Nanobody substitutions against a bacterial antitoxin

The target was the antitoxin component of a bacterial toxin-antitoxin system, possibly one domain of it: MNGGHITPVHPGEVLKDELEETGISQPALAKHIGVLPEIISEICRGRQGINPEMAVRLSRALGGTPQFWLNLQNNWELSQLSYDNFDNIKRIAA

The starting binder was a nanobody: QVQLQESGGGLVQPGGSLRLSCAASGFTFSKSAMSWVRQAPGEGREWVSYISSSGDHTYYARSVKGRFTIARDNVKNTLYLLMDSLKSDDTAVYYCARERYSVRSGLVTIHWGQGTQVTVSS

Here is the predicted structure of the unmutated complex.
Amino acid sequence: MNGGHITPVHPGEVLKDELEETGISQPALAKHIGVLPEIISEICRGRQGINPEMAVRLSRALGGTPQFWLNLQNNWELSQLSYDNFDNIKRIAA
Amino acid sequence: QVQLQESGGGLVQPGGSLRLSCAASGFTFSKSAMSWVRQAPGEGREWVSYISSSGDHTYYARSVKGRFTIARDNVKNTLYLLMDSLKSDDTAVYYCARERYSVRSGLVTIHWGQGTQVTVSS
Repeated sequence: MNGGHITPVHPGEVLKDELEETGISQPALAKHIGVLPEIISEICRGRQGINPEMAVRLSRALGGTPQFWLNLQNNWELSQLSYDNFDNIKRIAA
Repeated sequence: QVQLQESGGGLVQPGGSLRLSCAASGFTFSKSAMSWVRQAPGEGREWVSYISSSGDHTYYARSVKGRFTIARDNVKNTLYLLMDSLKSDDTAVYYCARERYSVRSGLVTIHWGQGTQVTVSS
């Protein structure tokens, strides 16, 4: 049972689950980290990503590292690309 | 003790349909996001679909988008995968999975069912 395979989940799903588990409301988090409440709401709805500044703010408030959030964001963004758009890019010859 | 039991697999013709079910127990199903993952013969596991705890967000692998539908019934603690327009490439053992992320540690815990076989053959 070994999957080296990571489910490409939007980082907002992870944030939403964390807030529910700890009992912290989205407005309370927004106030605590100094951002508008709609920013947290849009992230949790999957409509907005987590940039480096937000990753730092979240890691300060919730623990862990900014890299945790950024890795989720990168994995999500990669999963949303159509790699067919890039088939014409060839490996650079040595 | 997290327990996940898949059912509903079988032999089906190309272009056919199946509905997979996953009965869940040992955790609060309605507060857990869930996934379907499949494993074709001789290959690694491939993520298929994801559904949020409330069911309001769903995501699909590109290979199945538009053909498969993930759903959940939080009263019956059951996860579903509705598979339409099946192709031979969809032949695999299908697992339901519960993935949990720890923000503080950065670790993920994955619980799997035993799987249900889907075979698409003419």

The site combined the target's N-terminal loop (His5 to His10), a loop around Gly64, and helices bearing polar residues such as Glu13 and the aromatics Phe68, Trp69 and Trp76. Numbering is sequential along each chain, not an antibody scheme, and substitutions are always the nanobody's. Structures and outcomes alike were computed, so they are plausible guesses rather than measurements. Each round was built on and compared with the reference, the best design up to then.

Round 1 changed serine 52 to arginine and aspartate 56 to proline in CDR2, and valine 103 to serine in CDR3. It ranked far lower, with no reliable binding pose. Val103 had rested against target Glu18, Phe68 and Trp69, a largely aromatic patch that polar serine probably suited poorly.

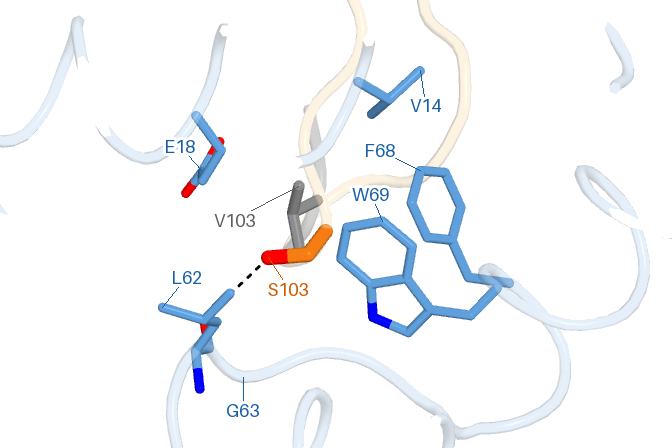
Valine 103 to serine beside target Glu18, Phe68 and Trp69, with the old side chain gray, the new orange and the target blue. Here and below, any dashes link polar atoms that lie close in one sampled model; a bond that most other predictions lack is treated as absent in the text.

Round 2, serine 52 to lysine, aspartate 56 to serine and arginine 100 to glycine, also ranked far lower and could not be placed with confidence. Glycine removed CDR3's salt bridge to target Glu21 and may have loosened the loop.

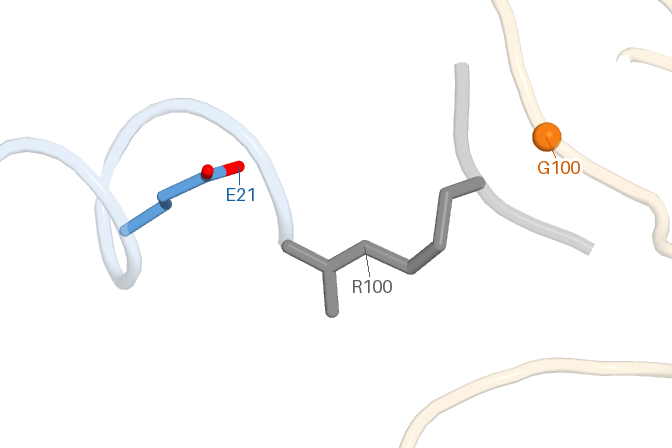
Arginine 100 to glycine beside target Glu21.

In round 3, tyrosine 59 to phenylalanine with arginine 100 to proline was predicted to be harmful, leaving the pose uncertain. Phenylalanine preserved the CDR2 ring that had met target Trp76, so proline, which restricts the backbone, was the likelier cause.

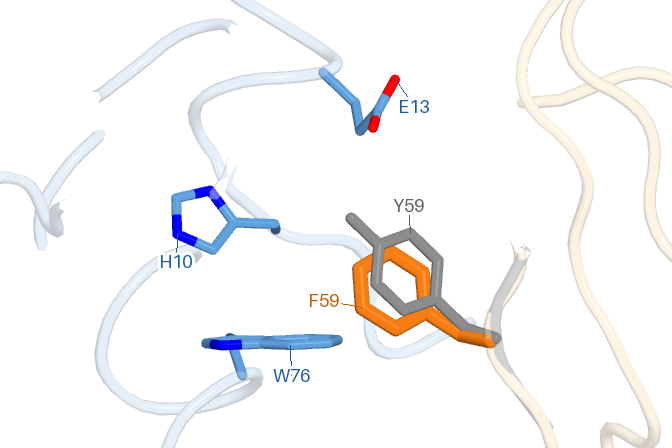
Tyrosine 59 to phenylalanine, overlaid on the reference pose near target His10, Glu13 and Trp76.

Round 4 took tyrosine 50 to phenylalanine and arginine 104 to lysine, which was predicted to be harmless but was not kept. In CDR2, Phe50 still lay against target Thr7 and Val9 and added Glu13. In CDR3, Lys104 kept the positive charge and, like arginine, only grazed target Leu62 to Gly64.

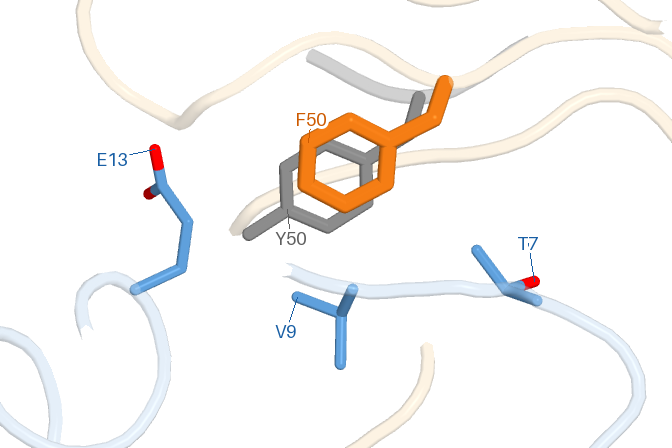
Tyrosine 50 to phenylalanine beside target Thr7, Val9 and Glu13.

Round 5 combined aspartate 56 to threonine, tyrosine 59 to arginine and tyrosine 101 to glycine. It ranked far lower, without a dependable pose. Losing aromatic packing was a plausible reason, since Tyr59 had met target Trp76 and CDR3's Tyr101 had covered target Val9, Val14, Phe68 and Leu72.

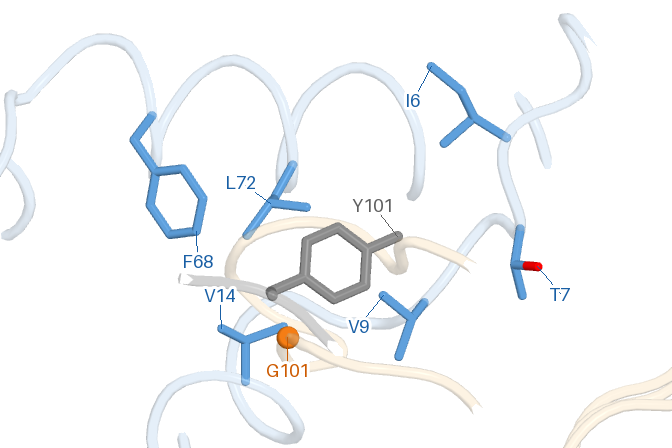
Tyrosine 101 to glycine, overlaid on the reference pose near target Val9, Val14, Phe68 and Leu72.

Tyrosine 50 to methionine, arginine 100 to tyrosine and arginine 104 to asparagine ranked far lower in round 6. No convincing complex emerged. The ring against target Thr7 and Val9 and the charge facing target Glu21 went together, so their effects could not be separated.

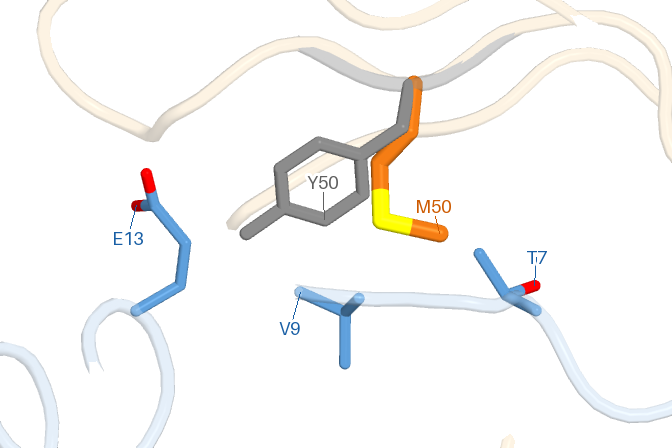
Tyrosine 50 to methionine, overlaid on the reference pose near target Thr7, Val9 and Glu13.

Round 7, serine 35 to tyrosine with arginine 104 to asparagine, was predicted to be very harmful and gave no trustworthy pose. Both original residues had only brushed the target, with CDR1's Ser35 near target Thr7, where tyrosine may have been too bulky.

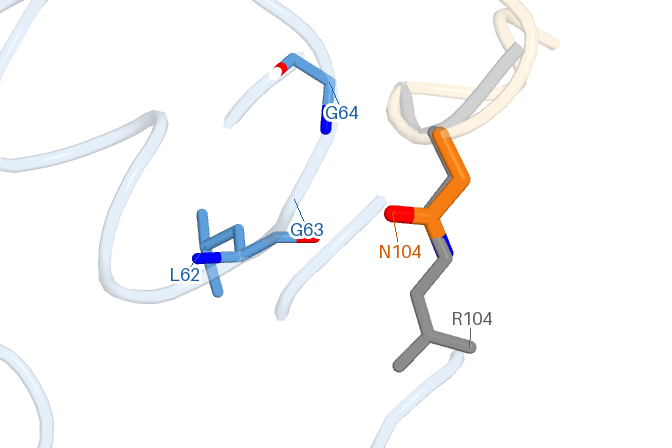
Arginine 104 to asparagine beside target Leu62, Gly63 and Gly64.

In round 8, histidine 57 to aspartate and tyrosine 59 to phenylalanine ranked about level with the reference, which stayed. Position 57 lost its hydrogen bonds to target Glu13 and the target's Arg45 backbone. Other CDR2 residues perhaps compensated: Ser53 bonded to target Glu13, and Phe59 reached target Pro8 and Gln80 as well as Trp76.

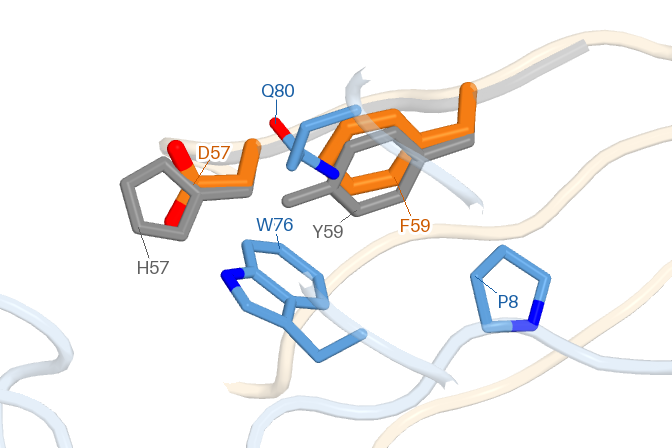
Tyrosine 59 to phenylalanine and histidine 57 to aspartate near target Pro8, Trp76 and Gln80, with the old binder overlaid on the new pose.

Round 9 changed valine 103 to isoleucine and arginine 104 to histidine, and ranked lower. Ile103 still met target Glu18, Phe68 and Trp69, and His104 still skimmed the target's Gly64 loop, so the contacts did not explain the drop.

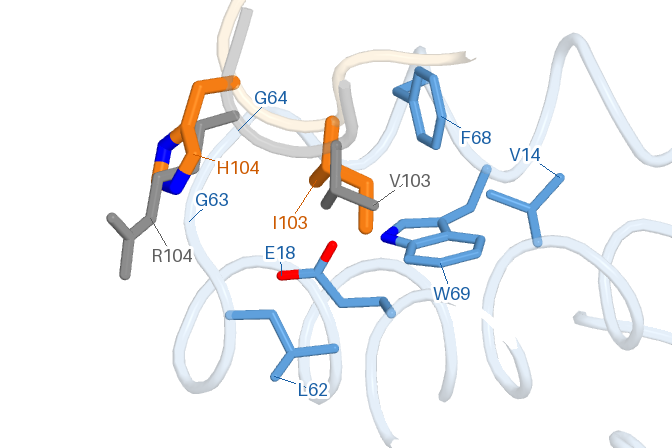
Valine 103 to isoleucine and arginine 104 to histidine near target Glu18, Gly64, Phe68 and Trp69.

Serine 35 to threonine with glycine 106 to serine, in round 10, was predicted to be helpful, and both entered the reference. Thr35 remained in marginal contact with target Thr7. In CDR3, where glycine had hardly reached target Phe68, Ser106 packed against it and hydrogen-bonded to the target's Thr65 backbone. Binder Arg104 also gained a backbone bond to target Gly64, suggesting a better anchored loop.

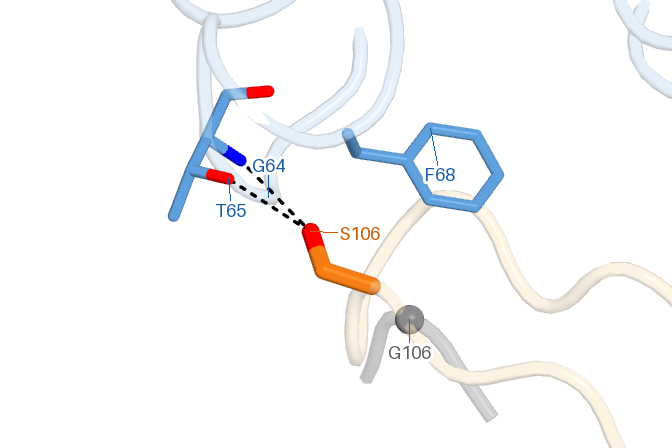
Glycine 106 to serine beside target Gly64, Thr65 and Phe68.

Round 11 took tyrosine 101 to phenylalanine and serine 106 to aspartate, and ranked lower. Both kept their partners, with Phe101 adding target His5 and Asp106 bonding further to target Thr65. The cost may have lain elsewhere, as hydrogen bonds from binder Arg104 to target Gly64 and binder Glu99 to target His5 disappeared.

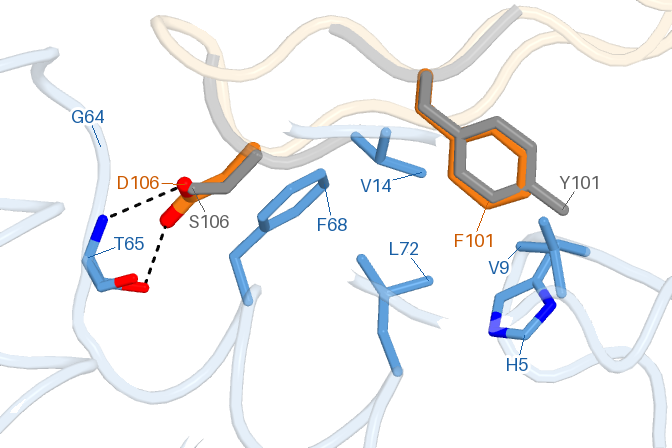
Tyrosine 101 to phenylalanine and serine 106 to aspartate near target His5, Val9, Thr65 and Phe68.

Round 12 combined tyrosine 50 to phenylalanine, tyrosine 101 to valine and isoleucine 110 to valine, and was predicted to be harmful. Phe50 picked up target Thr7, and CDR3's Val110 met target Ile6. Val101, however, reached only target Phe68, and was probably too short to replace the ring.

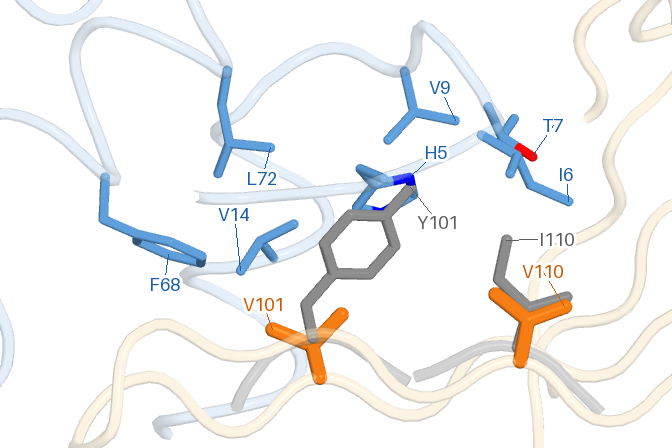
Tyrosine 101 to valine and isoleucine 110 to valine near target Ile6, Val9, Val14 and Phe68.

In round 13, tyrosine 59 to phenylalanine, arginine 100 to asparagine and leucine 107 to valine ranked far lower, with the pose unresolved. CDR3's Leu107 had only grazed target Phe68. Losing Arg100, or the Tyr59 hydrogen bond now made to target Glu13, seemed more likely to matter.

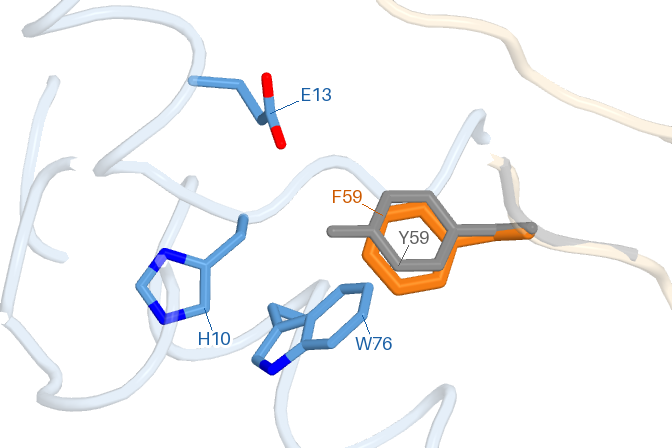
Tyrosine 59 to phenylalanine, overlaid on the reference pose beside target His10, Glu13 and Trp76.

Round 14, threonine 35 to leucine, serine 54 to glutamine and arginine 104 to threonine, ranked lower. Leu35 and CDR2's Gln54 merely brushed target Thr7 and Lys16, respectively. Thr104 lost the backbone bond to target Gly64, possibly because its branched side chain favored another loop shape.

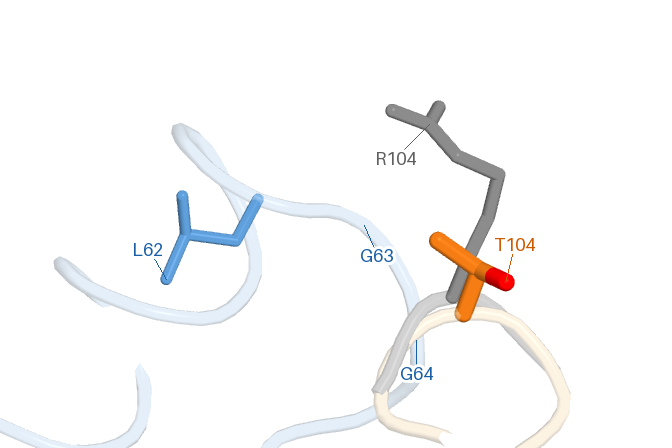
Arginine 104 to threonine beside target Leu62, Gly63 and Gly64.

Round 15 changed tyrosine 50 to phenylalanine, glutamate 99 to isoleucine and leucine 107 to tyrosine. It ranked higher and became the reference. Phe50 met target Glu13 as well as Val9, CDR3's Ile99 gave up hydrogen bonds to target His5 and Thr7, and Tyr107 stayed peripheral. The wider interface shifted: binder Trp47 gained target Trp76 and Ser79, binder Tyr101 left target Phe68 and Leu72, and binder Arg100 lost its salt bridge. That bridge was evidently dispensable, and the gain may have come from the overall repacking.

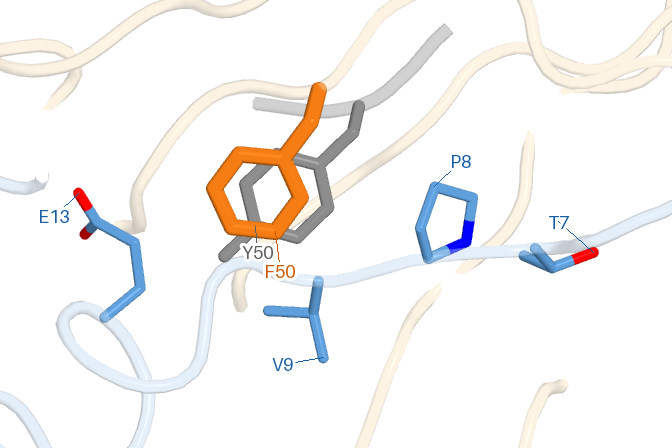
Tyrosine 50 to phenylalanine beside target Thr7, Pro8, Val9 and Glu13.

Tyrosine 101 to glycine with valine 103 to isoleucine was predicted to be very harmful in round 16, and no credible pose remained. Val103 had met target Glu18 and Trp69, while Tyr101 had lain against target Val14 and hydrogen-bonded to target Asp17. Removing the ring was probably the larger disturbance.

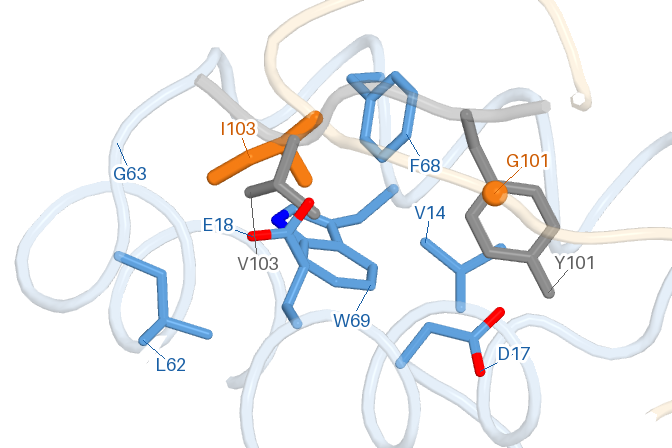
Tyrosine 101 to glycine and valine 103 to isoleucine near target Val14, Asp17, Glu18 and Trp69.

In round 17, serine 52 to asparagine and valine 108 to methionine ranked higher, and both were kept. The longer Asn52 hydrogen-bonded to target Glu13, which serine had scarcely reached. In CDR3, position 108 traded glancing contact with target Phe68 and Leu72 for equally light contact with Thr7 and Val9, and binder Ile99 settled against target Val9. Either substitution could have contributed.

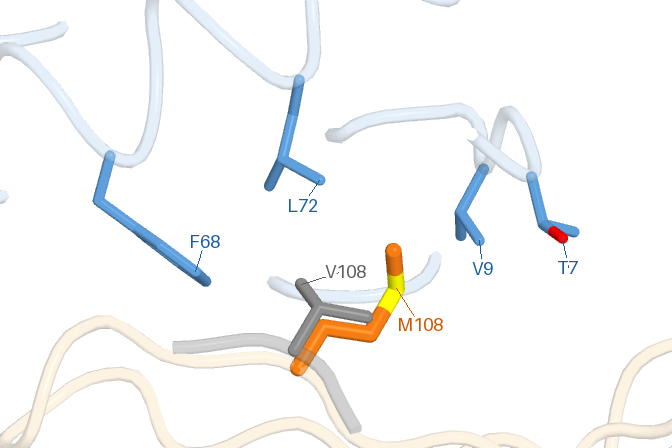
Valine 108 to methionine near target Thr7, Val9, Phe68 and Leu72.

The round 17 design was the best overall, ranking far higher than the start with a confidently predicted interface. It carried Thr35, Phe50, Asn52, Ile99, Ser106, Tyr107 and Met108: QVQLQESGGGLVQPGGSLRLSCAASGFTFSKSAMTWVRQAPGEGREWVSFINSSGDHTYYARSVKGRFTIARDNVKNTLYLLMDSLKSDDTAVYYCARIRYSVRSSYMTIHWGQGTQVTVSS

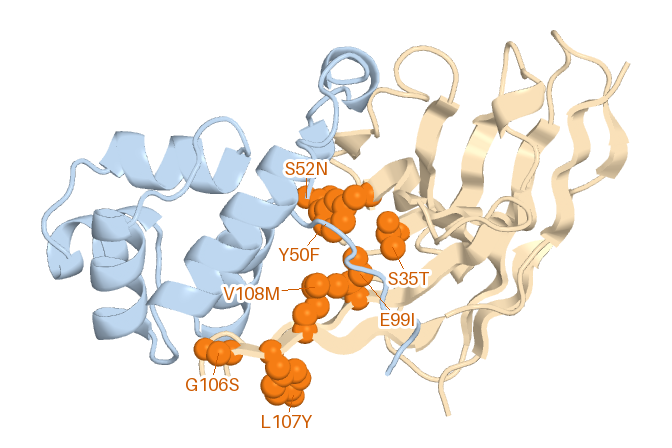
The final complex, with the target pale blue, the binder pale orange and the substituted side chains as orange spheres.

The predictions favored hydrophobic side chains along the target's Pro8 and Val9, supplied by binder Trp47, Phe50 and Ile99. They favored hydrogen-bond donors around target Glu13, supplied by binder Asn52, His57 and Tyr59, with acidic Asp56 facing target Lys16. In CDR3, they favored tyrosine at 101 against target Val14 and Asp17, compact valine at 103 against target Glu18 and Trp69, and small, neutral serine at 106 beside target Thr65 and Phe68.

The predictions argued against bulk at binder position 35, shrinking Tyr101, and replacing Val103 or Arg100, although the final design lacked Arg100's salt bridge. Among the replacements for binder Arg104, only lysine appeared tolerated. Because substitutions always came in groups, each of these preferences remained an inference.